The target is a cupin-superfamily mannose-6-phosphate isomerase from Natronorubrum, possibly one domain of it.

Target sequence: MDYSVVDPDELEPIEDRDCDLRLVSKSAGLENVAINRFRAEPGEQLPLAYHYHEQQEEAFIVQSGTLHVETPDGEYEVPAGSVFSVRPEAPQRAYNPADAETAVEVFAIGAPAVRGDAVKYEPDDE

Starting nanobody, numbered sequentially along the chain: DVQLVESGGGLVQPGGSLRLSCAASGRTLSDYGAGWFRQAPGKAREFVVAISWYEKIDDAVSLEGRFTISRDNAKNTVYLQINSLRPEDTAVYYCASDSKSRFDPLTEPEDYDYWGQGTLVTVSS

Structure prediction before any mutation:
């Protein structure tokens, strides 16, 4: 019977990302849920590209700042304290706009935790 | 009409090197994932190495890094560099391409929709 406490700031950030990404659920040994902490400075985006997941649903829990999300249905602004949800096959690109006054800090939760699930969304992601 | 054509196979001696090419038509290979597989006589098709559209690479651990994938986007061509060849590397080598632009390379033959005809590599024993 195992318990853990993970402080994202004590984890090593993932290389080759536009913003600060910490793999919380992996460090915690969770197998069915992906939990990642993102911190995006003004002008940075959370994902590698505009994309969708084939199976995974996601929830973005905004801790500070305001998360902006580009979707085919339009732009969403998600303030601290709110949750933005994304169903499988729904394209999105979460980001912090270049004119933001502060960083945005978000915990992203995805289930199921599936590799190879993300697909680039065309044609907006050139 | 997507076509993949492998070339560069042949007879080589153990310890040698060989570079295989996979020329594509009907699509821009760099917008999709590509992979190399091989099939020895009487065996199932085996994963060798793959690259995603985002240039993330995954290779078979059992092959000990002797197989390297690369692309030449100007020629719409994917390469397989094979080093330190061994007799057990004798196989038909196949190029494959993913129908979707996935961020991670996929390692199962069932994940790929387009296949070449293959090129034979024979390593003398």
């Amino acid at each position: 019977m195992d318990y853990s406490v993970v402080d994202p700031d004590e984890l090593e950030p993932i290389e080759d990302r536009d913003c600060d990404l910490r793999l919380v659920s992996k460090s915690a040994g969770l197998e069915n849920v992906a939990i990642n902490r993102f911190r995006a400075e003004p002008g940075e985006q959370l994902p590698l590209a505009y994309h969708y997941h084939e199976q995974q649903e996601e929830a973005f829990i905004v801790q500070s700042g305001t998360l902006h999300v580009e979707t085919p249905d339009g732009e969403y602004e998600v303030p601290a304290g709110s949750v933005f949800s994304v169903r499988p096959e729904a394209p999105q690109r979460a980001y912090n706009p270049a004119d933001a006054e502060t960083a945005v800090e978000v915990f992203a939760i995805g289930a199921p935790a599936v590799r190879g699930d993300a697909v680039k969304y065309e044609p907006d992601d050139e | 009409d997507v076509q993949l054509v492998e070339s560069g196979g042949g007879l080589v001696q153990p310890g040698g090197s060989l570079r295989l090419s996979c020329a594509a038509s009907g699509r821009t290979l760099s917008d999709y994932g590509a992979g190399w597989f091989r099939q020895a006589p009487g065996k199932a098709r085996e994963f060798v190495v793959a690259i995603s559209w985002y240039e993330k690479i995954d290779d078979a651990v059992s092959l000990e890094g002797r197989f390297t994938i690369s692309r030449d986007n100007a020629k719409n061509t994917v390469y397989l560099q094979i080093n330190s060849l061994r007799p057990e590397d004798t196989a038909v080598y196949y190029c494959a391409s993913d129908s979707k632009s996935r961020f991670d390379p996929l390692t199962e033959p069932e994940d790929y929709d387009y296949w070449g005809q293959g090129t034979l590599v024979t390593v003398s024993s």

All structures here are predicted, and every verdict on binding is computed from their interfaces rather than measured.

## Step 1: Binder positions 101 and 103

The CDR3 variant p.Ser101Thr + p.Phe103Leu is a poorer predicted binder than the starting design, which remains the parent sequence. In the parent, Ser101 and Phe103 form backbone-to-backbone hydrogen bonds with Lys120 and Ala118 on a target strand. Phe103 also rests against the target's Leu48, Ala49, His51 and Ala118 through Lys120. The variant has no reliable docked position, so we can only guess whether the branched threonine or the lost ring is responsible.

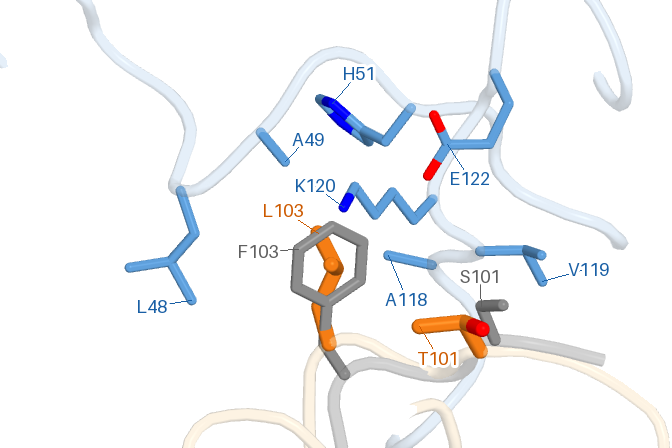
Binder swaps p.Ser101Thr + p.Phe103Leu with target Leu48, Ala49, His51 and Ala118 through Lys120; old side chains are gray, new ones orange and target residues blue. These views use one predicted model apiece and draw its polar contacts as dashes; a bond that most other predictions lack is treated as absent in the text.

## Step 2: Binder positions 104 and 106

With p.Asp104Glu + p.Leu106Val, also in CDR3, the nanobody is a poorer predicted binder. Asp104 hydrogen-bonds to the backbone of Gly116 in a target loop, while the longer glutamate merely lies against that residue. Val106 gives up leucine's glancing contact with the same glycine, and the binder's Arg102 loses its own hydrogen bond there. A weaker hold on this loop probably explains the decline.

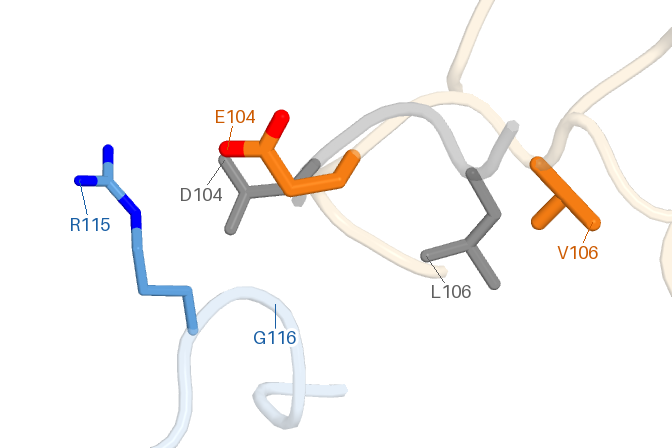
Binder swaps p.Asp104Glu + p.Leu106Val beside target Arg115 and Gly116.

## Step 3: Binder positions 53 and 103

Combining p.Trp53His + p.Phe103Lys gives a far poorer predicted binder. Trp53 in CDR2 and Phe103 in CDR3 both lean on the target's Ala49 and Lys120. One swap shrinks an aromatic surface and the other puts a positive charge near that lysine. Either could explain why the model no longer places the nanobody with confidence.

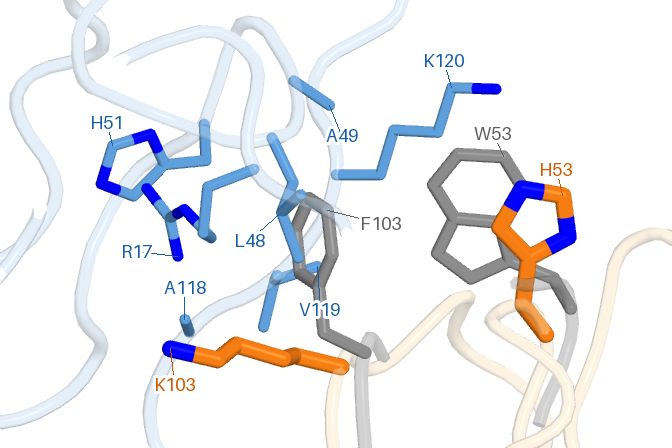
Binder swaps p.Trp53His + p.Phe103Lys with target Leu48, Ala49, Ala118 and Lys120.

## Step 4: Binder positions 100 and 104

The pair p.Lys100Arg + p.Asp104Thr makes a much poorer predicted binder, with no trustworthy pose. The parent's Lys100 forms a salt bridge with target Glu54 and lies against target Val119. Arginine keeps the charge, but its broad tip may fit less well, and threonine may not reproduce the hydrogen bond from Asp104 to target Gly116.

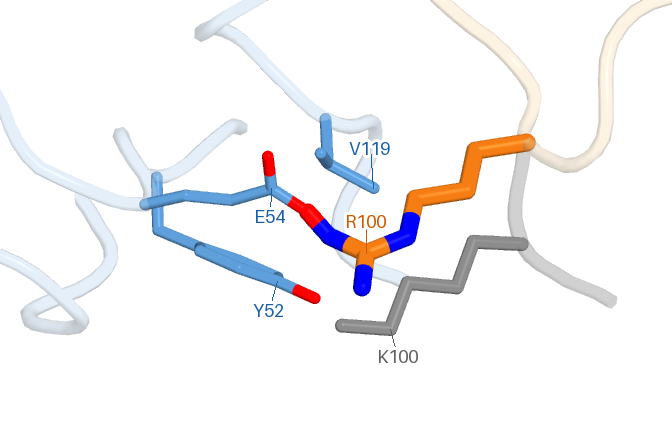
The binder's p.Lys100Arg swap with target Tyr52, Glu54 and Val119.

## Step 5: Binder positions 103 and 106

Swapping in p.Phe103Leu + p.Leu106Gly yields a far poorer predicted binder. Leucine offers less surface than the ring that spans target Leu48, Ala49 and the strand around Val119, and glycine removes a side chain that grazes target Gly116. Both Leu103 variants so far fail to dock convincingly, which casts suspicion on that swap, although each carries a second change.

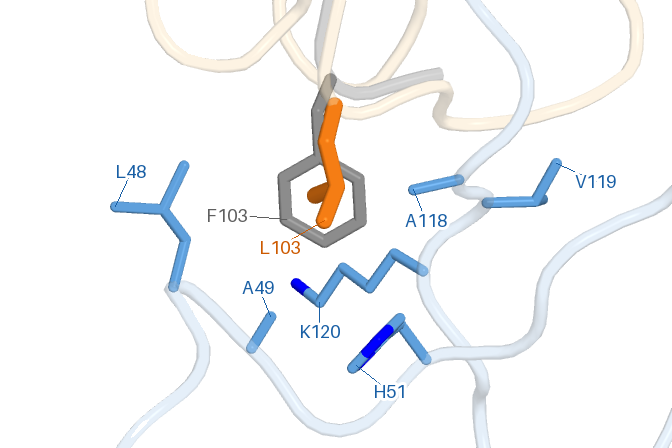
The binder's p.Phe103Leu swap among target Leu48, Ala49, His51 and Ala118 through Lys120.

## Step 6: Binder positions 54 and 103

The variant p.Tyr54His + p.Phe103Asp is a better predicted binder and becomes the parent sequence. His54 in CDR2 touches target Leu48 just as tyrosine does. Asp103 surrenders most of the ring's contacts, keeping only its packing and backbone hydrogen bond with target Ala118.

Elsewhere, the binder's Trp53 now reaches target Leu48, its Pro105 gains a backbone hydrogen bond with target Arg115, and its Lys56 no longer sits near that like-charged arginine. The interface seems to resettle, perhaps helped by an acid in a region flanked by the target's Arg115 and Lys120. Neither swap can take sole credit, but the large ring at 103 is evidently dispensable.

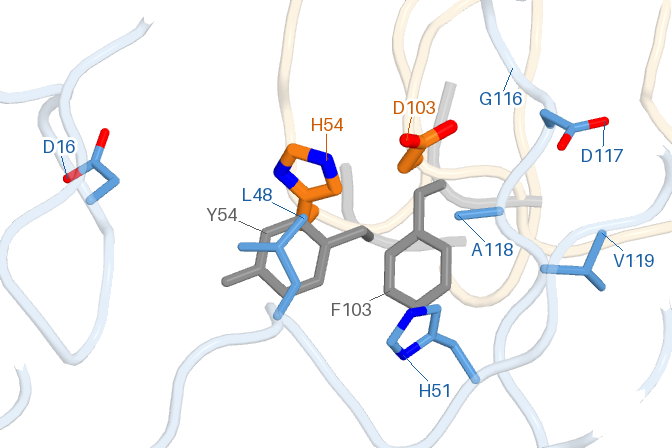
Binder swaps p.Tyr54His + p.Phe103Asp with target Leu48, His51 and Gly116 through Val119.

## Step 7: Binder positions 102 and 103

Introducing p.Arg102Ser + p.Asp103Ala leaves a far poorer predicted binder. The parent's Arg102 makes a salt bridge with target Glu54, hydrogen-bonds to the backbone of target Gly116, and packs against that glycine and Val119. Serine is too short to span these partners, and alanine removes the acid beside target Ala118. No dependable complex emerges.

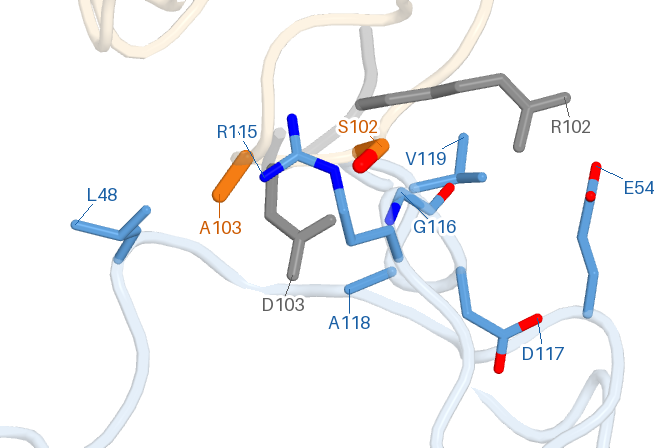
Binder swaps p.Arg102Ser + p.Asp103Ala, laid onto the parent's pose, with target Glu54 and Arg115 through Val119.

## Step 8: Binder positions 58 and 102

From p.Asp58Gly + p.Arg102Pro comes a much poorer predicted binder whose placement is uncertain. In the parent, Asp58 in CDR2 pairs with target Arg115 and Arg102 pairs with target Glu54. Neither replacement can form a salt bridge, and proline also constrains the CDR3 backbone, so there are several plausible causes.

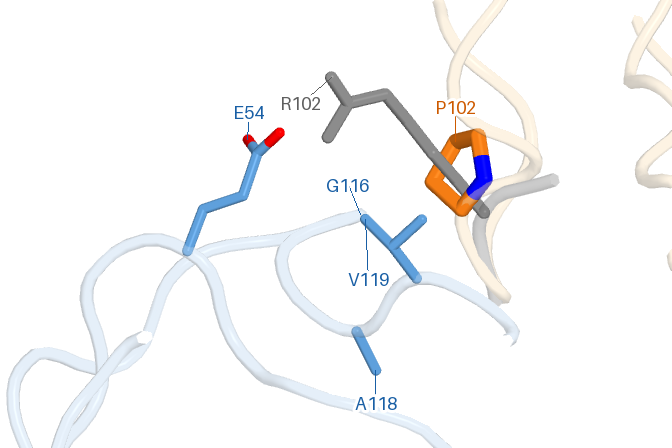
The binder's p.Arg102Pro swap, laid onto the parent's pose, with target Glu54, Gly116, Ala118 and Val119.

## Step 9: Binder positions 100 and 101

Carrying p.Lys100Arg + p.Ser101Trp, the nanobody is a far poorer predicted binder and finds no convincing pose. Ser101 sits close against target Lys120, backbone bonded to backbone, where a tryptophan may simply be too large. Arginine at 100 again accompanies a loss, hinting that the contacts with target Glu54 and Val119 depend on lysine's shape as well as its charge.

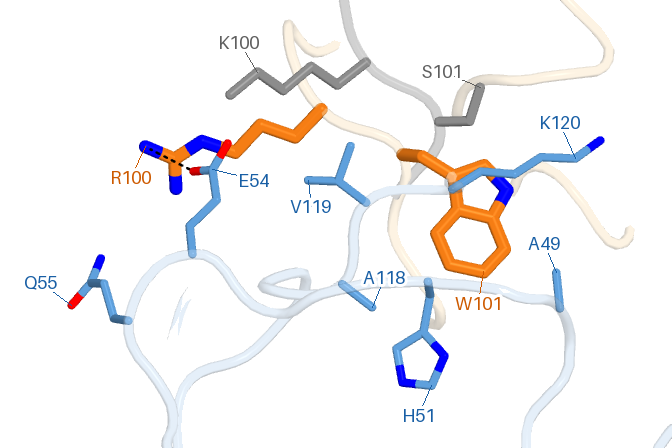
Binder swaps p.Lys100Arg + p.Ser101Trp with target Ala49, His51, Glu54, Val119 and Lys120.

## Step 10: Binder positions 102 and 105

The swaps p.Arg102Lys + p.Pro105Ser produce a far poorer predicted binder, which the model cannot dock reliably. Lysine is positive but lacks the forked tip that probably lets arginine engage target Glu54 and Gly116 together. Serine could retain the backbone hydrogen bond that Pro105 makes with target Arg115, but may loosen the loop presenting it.

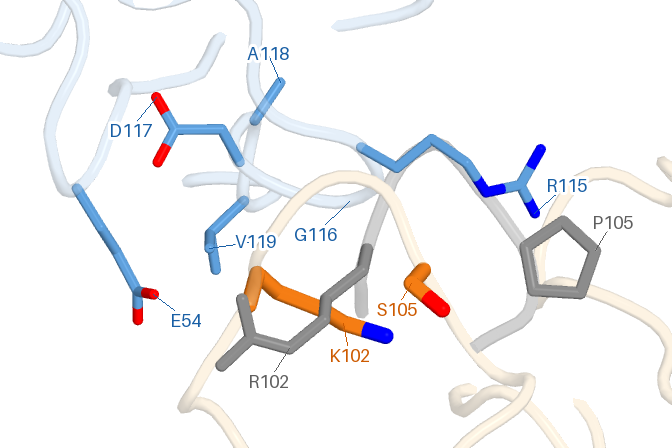
Binder swaps p.Arg102Lys + p.Pro105Ser, laid onto the parent's pose, with target Glu54 and Arg115 through Val119.

## Step 11: Binder positions 53 and 54

In CDR2, p.Trp53Arg + p.His54Ile results in a much poorer predicted binder. The parent's Trp53 covers target Leu48, Ala49 and Lys120, with His54 adding to the contact on Leu48. The variant loses both rings, brings a positive charge toward the target lysine, and has no well-defined pose. As in step 3, this suggests that the tryptophan matters, without isolating it.

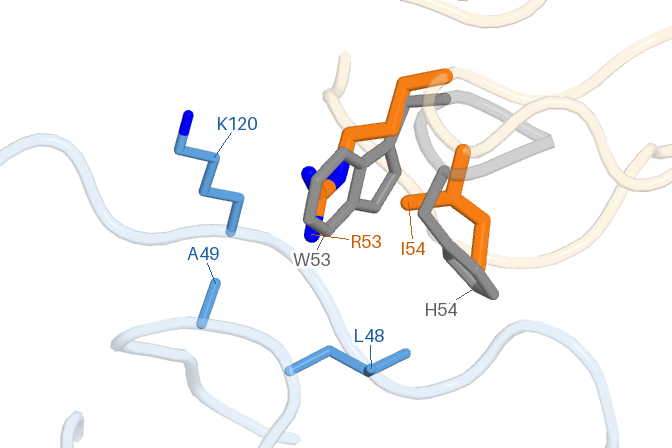
Binder swaps p.Trp53Arg + p.His54Ile with target Leu48, Ala49 and Lys120.

## Step 12: Binder positions 103 and 104

With p.Asp103Tyr + p.Asp104Arg we get a far poorer predicted binder and no credible docking. Two acids disappear, one against target Ala118 and the other against target Arg115 and Gly116. Since phenylalanine fits at 103 in the starting design, bulk alone is a weak explanation. Repulsion between the new Arg104 and target Arg115 seems more likely.

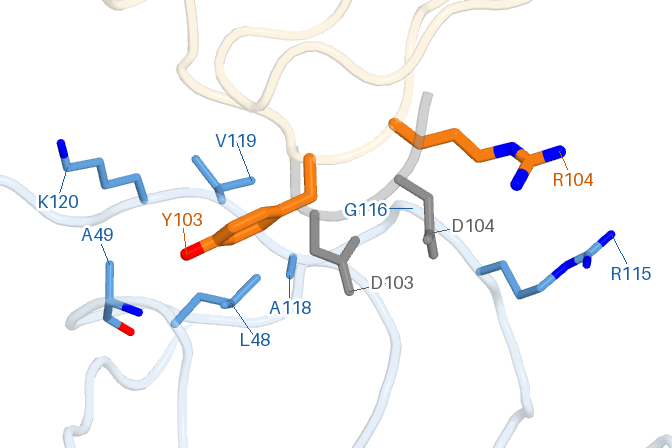
Binder swaps p.Asp103Tyr + p.Asp104Arg with target Arg115, Gly116 and Ala118 through Lys120.

## Step 13: Binder positions 98 and 101

The CDR3 pair p.Asp98Glu + p.Ser101Ala gives a better predicted binder, and both swaps enter the parent sequence. Residue 98 has no consistent contact with the target before or after. Ala101 keeps serine's packing and backbone hydrogen bond with target Lys120, so the hydroxyl appears unnecessary. The contacts do not explain the gain.

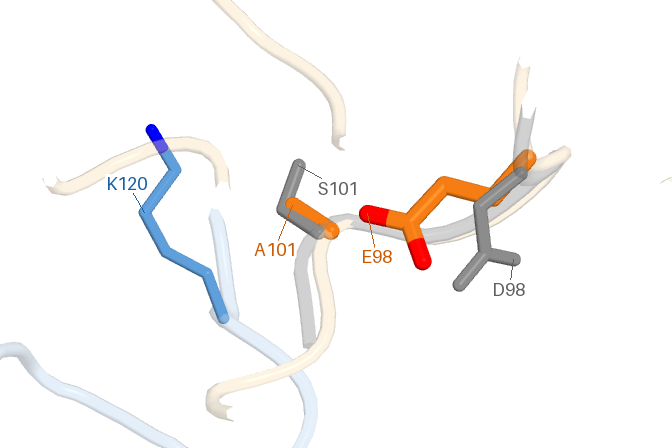
Binder swaps p.Asp98Glu + p.Ser101Ala with target Lys120.

## Step 14: Binder positions 58 and 106

Making p.Asp58Leu + p.Leu106Phe leads to a poorer predicted binder. Leu58 only brushes target Arg115, where aspartate forms a salt bridge. Phe106 adds packing against target Arg115 and Gly116, while the binder's Asp104 trades its hydrogen bond to that glycine for a salt bridge with the arginine. The new contacts apparently do not make up for the two lost polar ones.

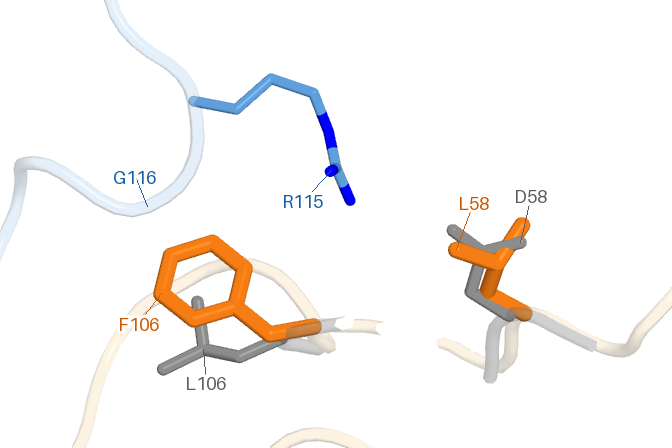
Binder swaps p.Asp58Leu + p.Leu106Phe beside target Arg115 and Gly116.

## Step 15: Binder positions 104 and 106

Adding p.Asp104Glu + p.Leu106Met makes a better predicted binder, which takes over as the parent sequence. Glu104 gives up the hydrogen bond to target Gly116 but forms a salt bridge with target Arg115, still packing against both. Flexible Met106 settles against the glycine that leucine only skims.

The same glutamate accompanies a loss in step 2, where it has valine at 106 and an earlier parent, and makes no salt bridge. Its value therefore seems to depend on its surroundings. Unlike in step 14, the binder also retains Asp58, giving target Arg115 two acidic partners.

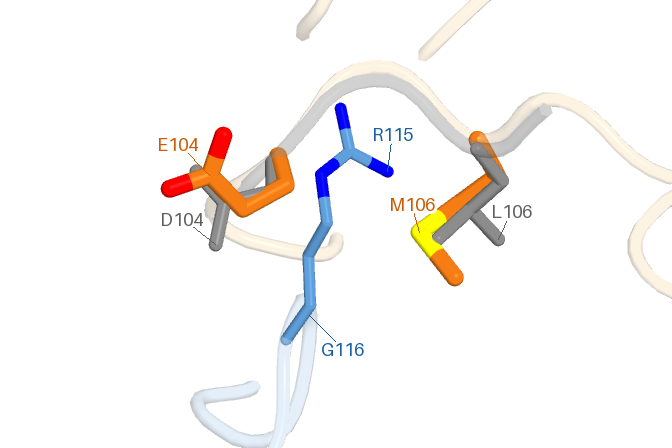
Binder swaps p.Asp104Glu + p.Leu106Met beside target Arg115 and Gly116.

## Step 16: Binder positions 54 and 101

The combination p.His54Tyr + p.Ala101Gly is a far poorer predicted binder. Tyr54 still touches target Leu48, and Gly101 keeps the backbone bond to target Lys120 but no longer packs against it. The binder's Arg102 also loses its packing on target Gly116 and Val119. New contacts from binder Asp31 to target Lys120 and binder Asp103 to target Gly116 do not compensate. Glycine may loosen CDR3, though the return to tyrosine could contribute too.

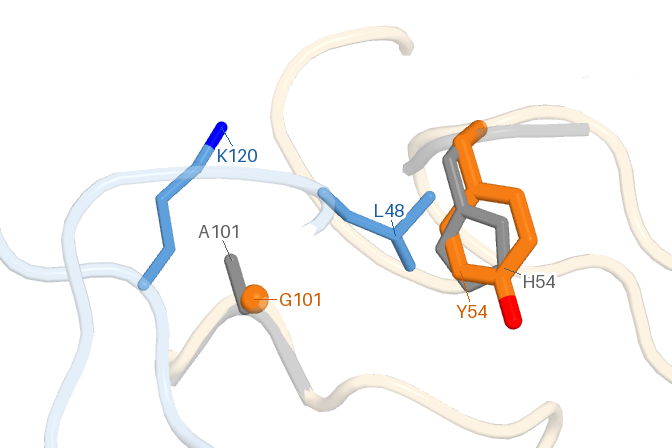
Binder swaps p.His54Tyr + p.Ala101Gly with target Leu48 and Lys120.

## Step 17: Binder positions 101 and 103

Under p.Ala101Leu + p.Asp103Arg, the design becomes a much poorer predicted binder with no settled position on the target. Both swaps enlarge residues whose backbones bond to the target strand. Leucine may crowd target Lys120, while arginine reverses the charge at 103 and cannot accept the additional hydrogen bond that this parent's Asp103 makes with the backbone of target Ala118.

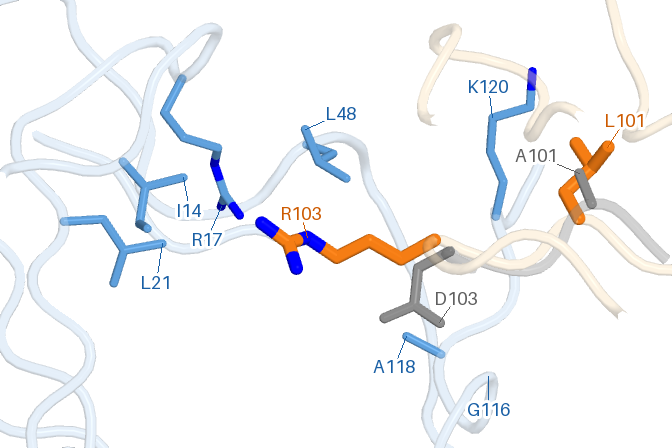
Binder swaps p.Ala101Leu + p.Asp103Arg, laid onto the parent's pose, with target Leu48, Gly116, Ala118 and Lys120.

## Step 18: Binder positions 101 and 102

A poorer predicted binder results from p.Ala101Pro + p.Arg102His. Pro101 preserves the backbone bond with target Lys120 and adds packing on target Val119. His102 still lies against target Gly116 and Val119, but replaces the salt bridge to target Glu54 with a hydrogen bond and loses the bond to the Gly116 backbone. Those weaker polar contacts are the likelier cause.

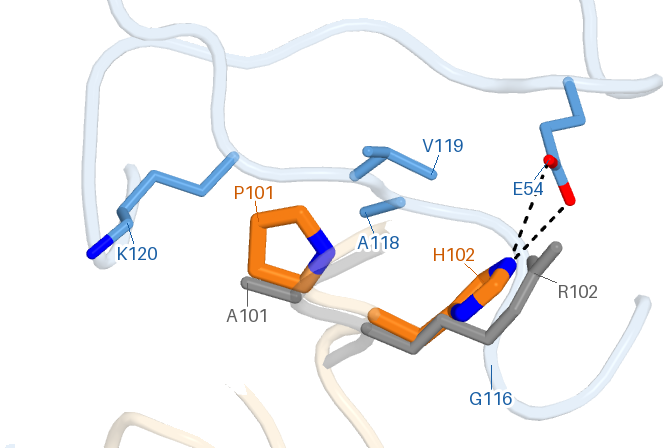
Binder swaps p.Ala101Pro + p.Arg102His with target Glu54, Gly116, Val119 and Lys120.

## The resulting design

The best design is the parent sequence from step 15, a far better predicted binder than the starting nanobody, with a confidently modelled interface. It carries p.Tyr54His + p.Asp98Glu + p.Ser101Ala + p.Phe103Asp + p.Asp104Glu + p.Leu106Met.

Final sequence: DVQLVESGGGLVQPGGSLRLSCAASGRTLSDYGAGWFRQAPGKAREFVVAISWHEKIDDAVSLEGRFTISRDNAKNTVYLQINSLRPEDTAVYYCASESKARDEPMTEPEDYDYWGQGTLVTVSS

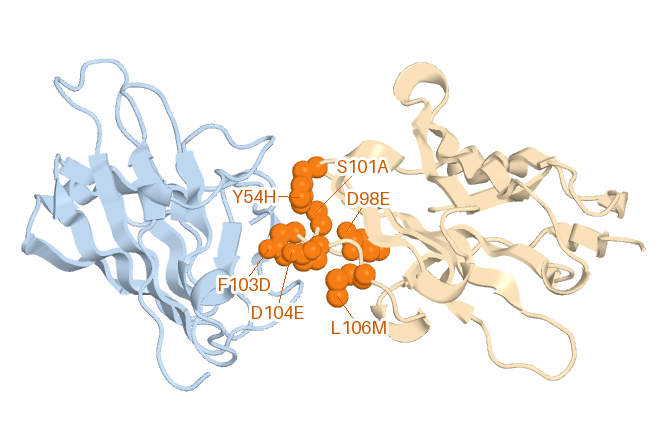
The whole final complex, with the target pale blue, the binder pale orange and side chains that differ from the start as orange spheres.

## What this target wants

The predictions favor a CDR3 that bonds backbone to backbone with the target's Ala118 and Lys120, through binder positions 103 and 101. Alanine suits 101, and aspartate at 103 adds a hydrogen bond to the target backbone.

Around that core, they favor complementary charges: binder Lys100 and Arg102 for target Glu54, and binder Asp58 and Glu104 for target Arg115. Pro105 and Met106 complete the binder's hold on the target's Arg115–Gly116 loop. In CDR2, Trp53 and His54 cover the nonpolar patch around target Leu48.

The models argue against glycine or bulky side chains at binder position 101, positive charge at 53, 103 or 104, loss of the acid at 58, and even conservative replacements of Lys100 or Arg102. Because every swap comes paired with another, these preferences are inferences from combinations.